Biochemist: This site on Kurthia acylphosphatase poses a mixed chemical problem. A strand edge offers backbone hydrogen bonds, while a neighboring helix and a proline-rich loop mingle nonpolar patches with polar side chains. How can one minibinder satisfy both?

The target sequence is: MGRLSKWRDDYIVWHANRAQLPPYFEGEHCTQKIRFSGRVQNVGFRLELATLAKRLPLTGTVYNLENGDVEAILQGPSTAIHYVIAHMHQLKRAKVKKITSYELSPIAATKFDITPS

The starting binder is: NKKKELKKLEKKYKKLMKKEKKAKKKAAAEAAKAGGQSESHREWNNYDVLVILLSAQMIYVADRYKKVAAQ

Predicted structure:
């Protein structure tokens, strides 16, 4: 991972931190598994999602799938989860073709992390 | 004008939340019928995304006006 990889990561973090967030997120606390399909791997998708999620009242994780999809587990207010979905859909570096989600039982996570592939 | 637009966006977002609740009920009913757990998937389209982003932006702007007026 040379110095170019570090600069790419810094750009992704900077981009995610530019998002103008509402001051509060309402809605039921829930846990959802979300799958993003399209050109979503190797474009800083996971790092963008995780950086954004850490600014929100969310816990969970994000990881790559072998089929080329990215999957995230997000726990917190439903409006915050929706914001992450919408932000990632609009990400210009990626091409998100399909987003699906379903509800899970609550998880024990207290933070938001990237799960290594 | 802004008040009316905020109410319209709030209505649209509440419809989106009702759509999510309906999907949860459908998944629960399908699981009961199958005698096992059925995974109910909700697909998100461009309209859903637009409503979310506009609603978030309007909440952000409304909060900024409120904070400036309180100073």
């Amino acid at each position: 991972m040379g110095r170019l990889s570090k600069w790419r990561d810094d750009y992704i973090v900077w981009h995610a931190n530019r998002a103008q967030l509402p001051p509060y997120f309402e809605g039921e606390h829930c846990t959802q598994k979300i799958r993003f399909s399209g050109r979503v791997q190797n474009v800083g998708f996971r790092l963008e999602l995780a950086t954004l999620a850490k600014r929100l009242p969310l816990t969970g994780t994000v990881y790559n799938l072998e089929n080329g999809d990215v999957e995230a587990i997000l726990q917190g207010p439903s409006t915050a989860i929706h914001y992450v979905i919408a932000h990632m859909h609009q990400l210009k570096r990626a091409k998100v073709k399909k987003i699906t989600s379903y509800e899970l039982s609550p998880i024990a996570a207290t933070k938001f992390d990237i799960t290594p592939s | 004008n802004k008040k009316k637009e905020l109410k319209k966006l709030e209505k649209k977002y509440k419809k989106l939340m009702k759509k999510e609740k309906k999907a949860k009920k459908k998944a629960a009913a399908e699981a009961a019928k199958a005698g096992g757990q059925s995974e109910s998937h909700r697909e998100w389209n461009n309209y859903d995304v637009l409503v979310i982003l506009l609603s978030a932006q309007m909440i952000y702007v409304a909060d900024r006006y409120k904070k400036v007026a309180a100073q």

Structural biologist: The binder pairs a short strand with target Ser101 and sets the following loop residue, Trp44, against target His82, Ile85 and Ile99. Its second helix runs from target His89 to the loop around Pro22, and its first helix adds largely polar contacts. All structures and binding outcomes here are computational predictions, not experimental measurements.

Biochemist: What does R42Y do in the binder's strand?

Structural biologist: It is strongly favored by the calculation. Tyr42 keeps arginine's backbone hydrogen bond to target Ser101, while binder Lys24 trades a salt bridge with target Glu28 for hydrogen bonds to Gln32 and Ser101. Tyrosine suits strands and may steady this one, though its own contacts don't explain the gain. This becomes the working design.

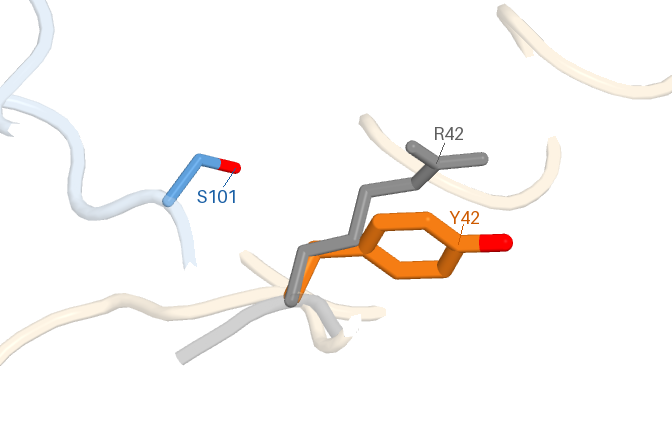
R42Y beside target Ser101, with the old side chain gray, the new one orange and target residues blue. The close-ups each come from a single predicted structure, whose polar contacts are dashed; the text follows the consensus of the predictions, so the two can differ.

Biochemist: And S40F, in the loop just before that strand?

Structural biologist: Predicted binding is essentially unchanged. Ser40 hydrogen-bonds to the backbone of target Glu103, whereas Phe40 rests against target Thr100 and Tyr102. The new nonpolar contact may simply offset the lost bonds. Serine stays.

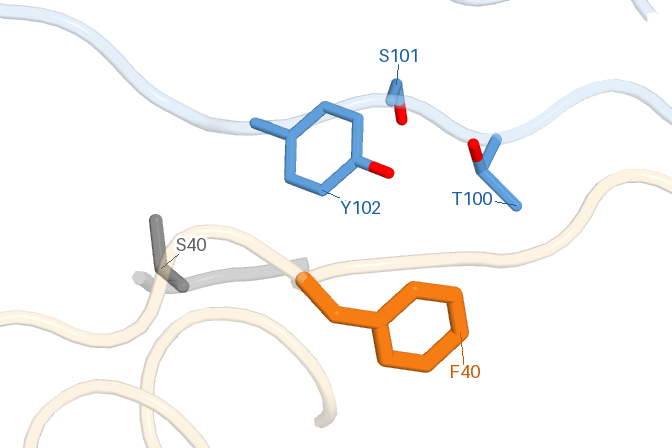
S40F near target Thr100, Ser101 and Tyr102, with the old binder overlaid on the new pose.

Biochemist: What about Y42H+I52N, in the strand and second helix?

Structural biologist: That mutant is predicted to bind more weakly. His42 preserves the backbone bond to target Ser101. Ile52 lies against target His82 and Ala86, but Asn52 reaches only His82, albeit with a hydrogen bond. Uncovering Ala86 could be costly, though this pair alone cannot assign blame. Neither substitution is kept.

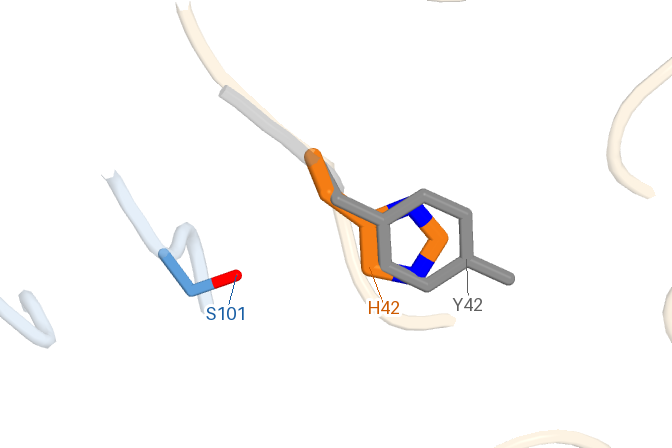
Y42H beside target Ser101.

Biochemist: How does K24F fare in the first helix?

Structural biologist: The calculation disfavors it heavily. Lys24 forms hydrogen bonds to target Gln32 and Ser101 and a salt bridge to Glu103. Phenylalanine can make none of these and finds no stable contact, and the binder shifts position. The lysine's charged tip probably helps set the pose, and it is retained.

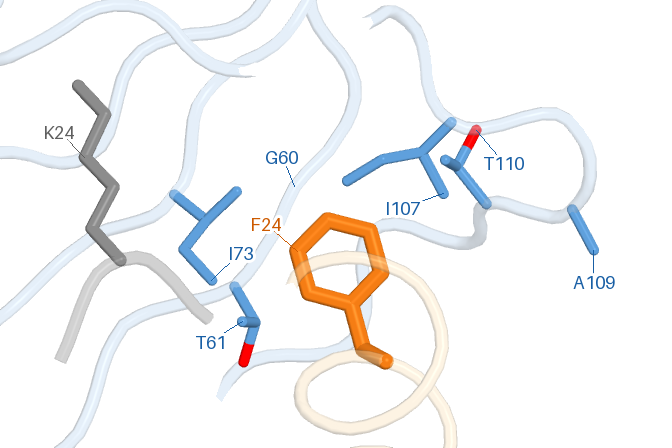
K24F with target Gly60, Thr61, Ile73 and Ile107, the old binder overlaid on the new pose.

Biochemist: Take Y42P+W44Y, in the strand and the loop after it.

Structural biologist: Much weaker binding is predicted, so both are dropped. Pro42, which has no amide hydrogen, loses the backbone bond to target Ser101. Tyr44 still meets target Ile85 and Ile99 and hydrogen-bonds to His82, but lacks tryptophan's backbone bond to Ile99. Broken strand pairing is the likely cause, with either substitution possibly contributing.

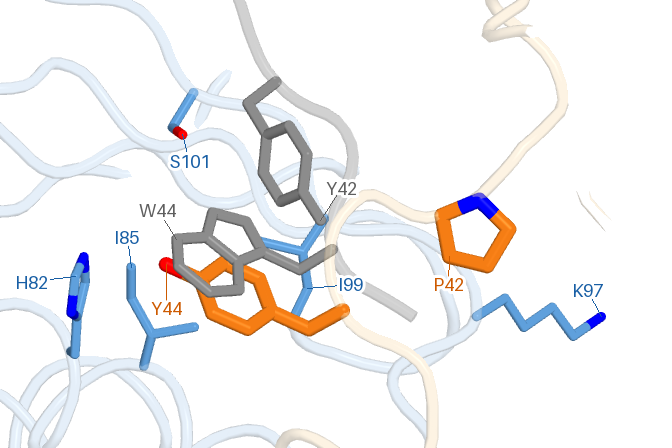
Y42P+W44Y among target His82, Ile85, Lys97, Ile99 and Ser101.

Biochemist: Does M17F change anything in the first helix?

Structural biologist: Yes, it is strongly disfavored by the calculation. Met17 only grazes target Ser78 and His82. Phe17 leans on target Gly27 and Thr79, while binder Tyr13 loses His82 and binder Lys24 loses Gln32. The rigid ring may gain its contacts by displacing its neighbors. Methionine remains.

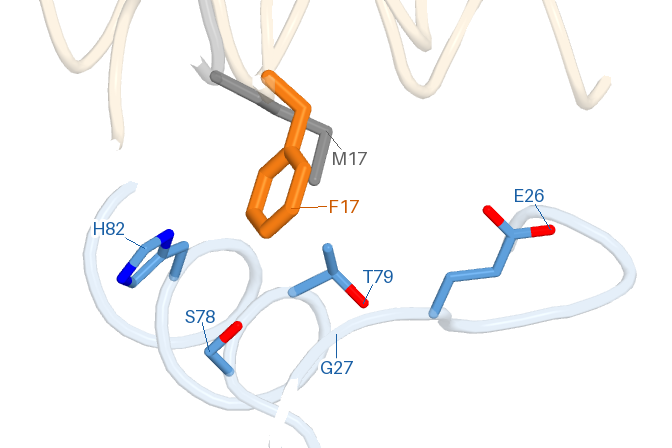
M17F near target Gly27, Ser78, Thr79 and His82, with the old binder overlaid on the new pose.

Biochemist: What happens with I52A in the second helix?

Structural biologist: This mutant is predicted to bind more weakly and is set aside. Isoleucine covers target His82 and Ala86, which alanine scarcely reaches. Alanine suits a helix well, so the cost probably comes from lost nonpolar surface.

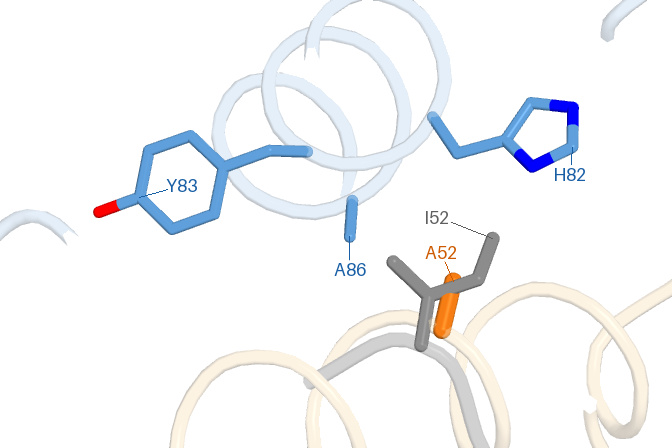
I52A facing target His82, Tyr83 and Ala86.

Biochemist: And W44N+A56D, in the loop and second helix?

Structural biologist: The calculation disfavors the pair by a wide margin and cannot place the binder reliably, so the new contacts are unknown. In the working design, which stands, Trp44 covers target His82, Ile85 and Ile99, and Ala56 nestles against target Pro22 and Tyr83. Burying an amide or a carboxylate in those spots would plausibly be expensive.

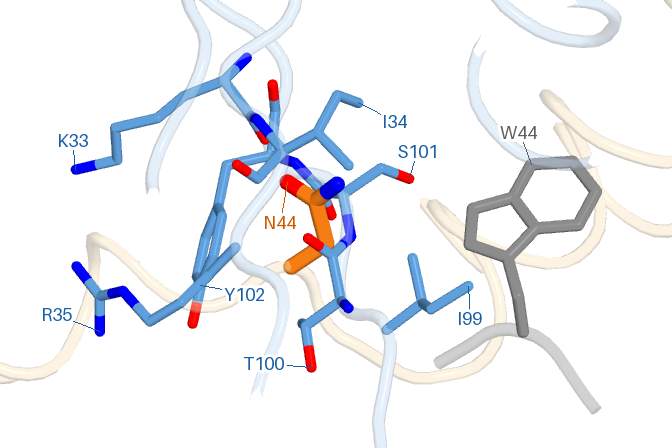
W44N overlaid on the earlier design's pose, near target Ile99, Thr100, Ser101 and Tyr102.

Biochemist: What does I52N do by itself?

Structural biologist: It is predicted to bind far more weakly, and Ile52 stays. Asn52 touches target His82 but gives up Ala86, and binder Tyr13 loses target Thr79 and His82. This substitution could therefore account for the decline of Y42H+I52N. Together with the alanine result, it suggests a need for nonpolar bulk here.

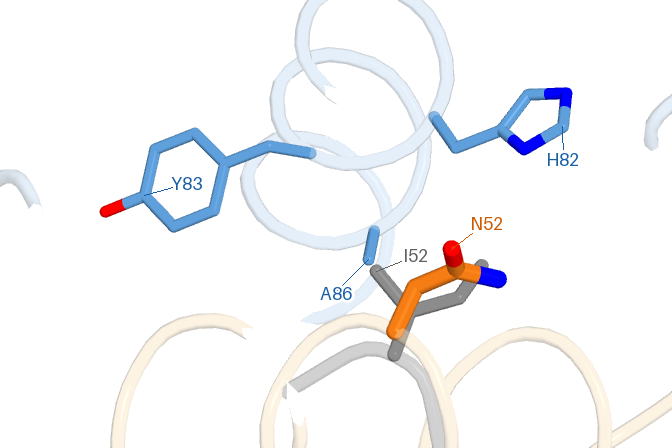
I52N facing target His82, Tyr83 and Ala86.

Biochemist: How about W44F+Y60F, in the loop and second helix?

Structural biologist: The prediction comes out about even. Phe44 loses tryptophan's hydrogen bond to target Ser101 but keeps the contacts with His82, Ile85 and Ile99, including the backbone bond. Phe60 meets target Gln20 as tyrosine does. Neither the indole nitrogen nor the hydroxyl seems essential, but the working design is left as it is.

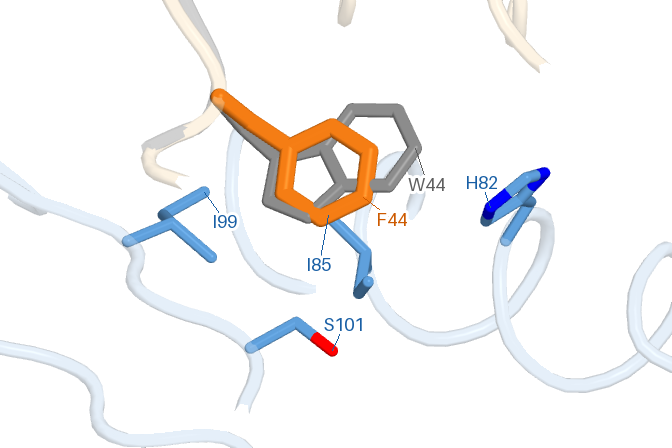
W44F among target His82, Ile85, Ile99 and Ser101.

Biochemist: And M17Q+I52W, one in each helix?

Structural biologist: That combination is heavily disfavored by the calculation and is discarded. No trustworthy arrangement of the complex emerges, so contacts cannot explain the result. Tryptophan may be too large for isoleucine's place against target His82 and Ala86, although replacing Met17, at the fringe of His82, could also matter.

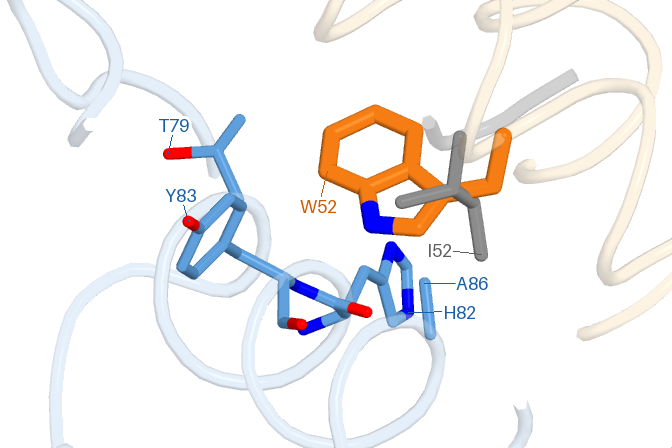
I52W near target Thr79, His82, Tyr83 and Ala86.

Biochemist: What comes of V49I+Y60I, both in the second helix?

Structural biologist: This mutant is predicted to bind more tightly. Ile49 keeps valine's contacts with target Ala86 and His89 and brings an extra carbon. Ile60 touches target Gln20, Leu21 and Pro22, where tyrosine reaches only Gln20. A branched aliphatic chain may fit that loop more closely, though the credit belongs to the pair. Both enter the working design.

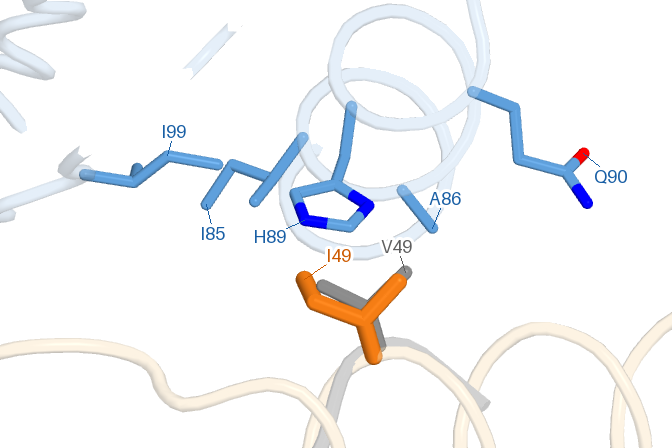
V49I among target Ile85, Ala86, His89, Gln90 and Ile99.

Biochemist: From there, what of H41L+I60F, in the strand and second helix?

Structural biologist: Predicted binding is far weaker. Leu41 keeps histidine's contact with target Thr100 but loses Tyr102, and binder Ser40 loses its backbone bond to target Glu103. Phe60 retains only target Gln20, again suggesting that rings fit this loop less closely. Either substitution could be responsible, and neither is adopted.

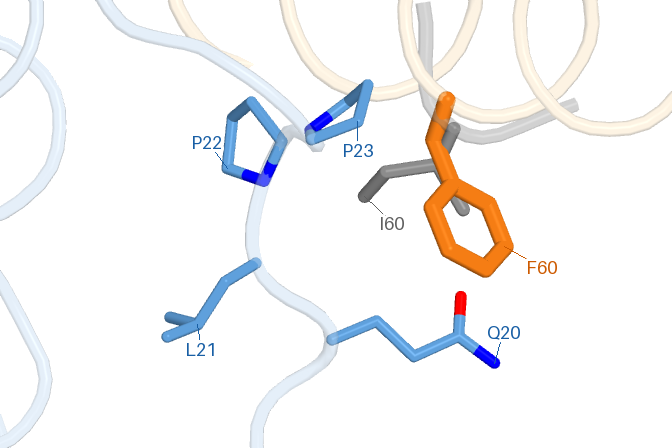
I60F beside target Gln20, Leu21, Pro22 and Pro23.

Biochemist: And M17N+W44M, in the first helix and the loop?

Structural biologist: The calculation sees little difference, so the working design holds. Asn17 makes only a glancing contact with target His82, which methionine rests against. Met44 gives up His82 and the hydrogen bond to Ser101, yet keeps target Ile85, Ile99 and the backbone bond. A ring is apparently optional if those are preserved.

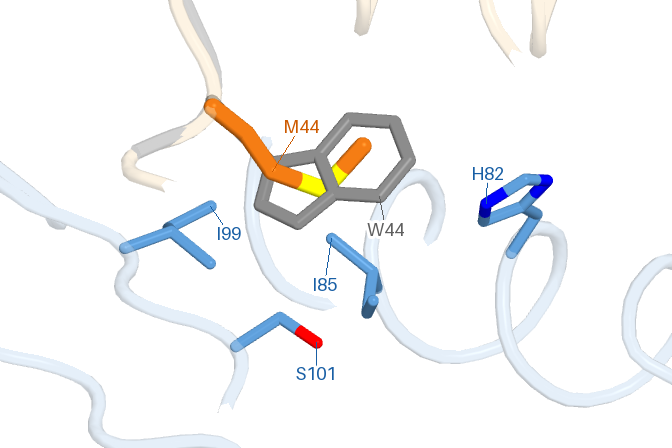
W44M among target His82, Ile85, Ile99 and Ser101.

Biochemist: What about E20D+K24Y in the first helix?

Structural biologist: It is predicted to bind much more weakly and is not kept. The shorter Asp20 loses glutamate's hydrogen bond to target His82. Tyr24 merely brushes target Gln32, forfeiting lysine's bonds to Gln32, Ser101 and Glu103. The resemblance to K24F points toward position 24, though aspartate may also destabilize the helix.

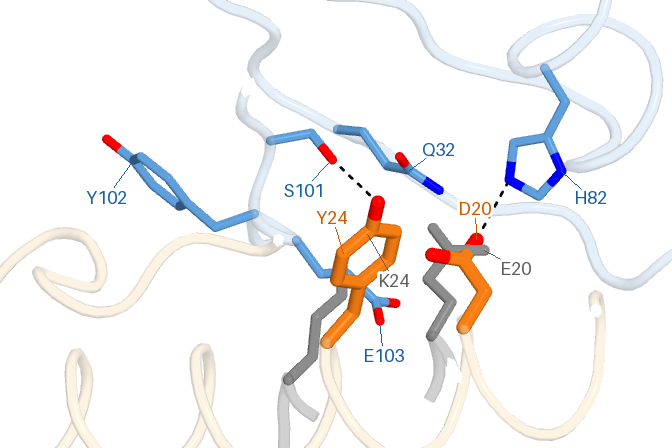
E20D+K24Y near target Gln32, His82, Ser101, Tyr102 and Glu103.

Biochemist: And E20L+W44F, in the first helix and the loop?

Structural biologist: The pair is favored by the calculation and is carried forward. Leu20 gives up the hydrogen bond to target His82 and has no lasting target contact. Phe44 drops the bond to Ser101 but holds His82, Ile85 and Ile99. Binder Glu43 gains target Thr100 and binder Ala56 gains Pro22, while binder Tyr13 loses Thr79 and His82. Leucine may stabilize its helix, but the contacts don't clearly explain the gain.

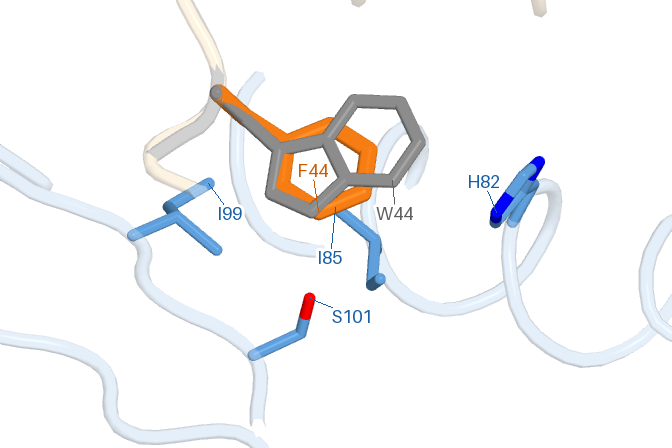
W44F with target His82, Ile85, Ile99 and Ser101.

Biochemist: Which design is best overall?

Structural biologist: The one carrying E20L+R42Y+W44F+V49I+Y60I. It is predicted to bind far more tightly than the starting binder, with a confidently modeled interface.

Its sequence is: NKKKELKKLEKKYKKLMKKLKKAKKKAAAEAAKAGGQSESHYEFNNYDILVILLSAQMIIVADRYKKVAAQ

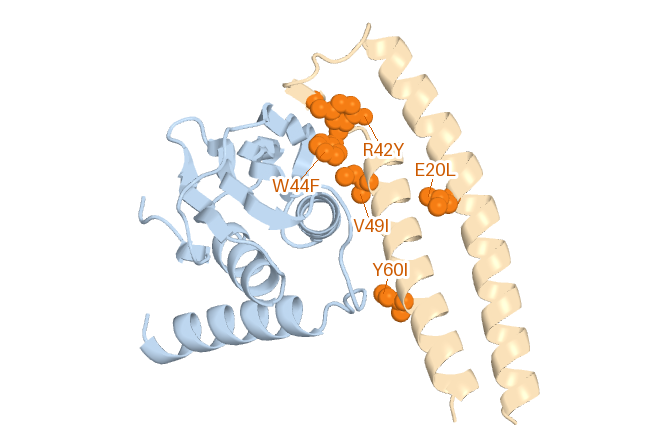
The final complex, with the target pale blue, the binder pale orange and side chains that differ from the start as orange spheres.

Biochemist: So what does this target want from a binder?

Structural biologist: The predictions favor backbone pairing along the strand edge, with nonpolar packing beside it. Binder positions 40, 42 and 44 bond to the backbone of target Glu103, Ser101 and Ile99. Tyrosine is preferred to arginine at 42. Position 44 needs to cover target Ile85 and Ile99, as phenylalanine, tryptophan and methionine all can.

In the second helix, the predictions favor isoleucine at 52 against target His82 and Ala86, and isoleucines together at 49 and 60, against Ala86 and His89 and the Gln20 to Pro22 loop, respectively. Binder Leu53, Ala56 and Ile59 continue that nonpolar face. The first helix has no steady contacts in the final model, yet its side chains still seem to matter, and lysine is the safest choice at 24.

The calculations argue against alanine or asparagine at 52 and phenylalanine at 17 or 24. From combined substitutions only, they also caution against proline at 42, tyrosine at 24, tryptophan at 52, and short polar or charged side chains at 44 and 56.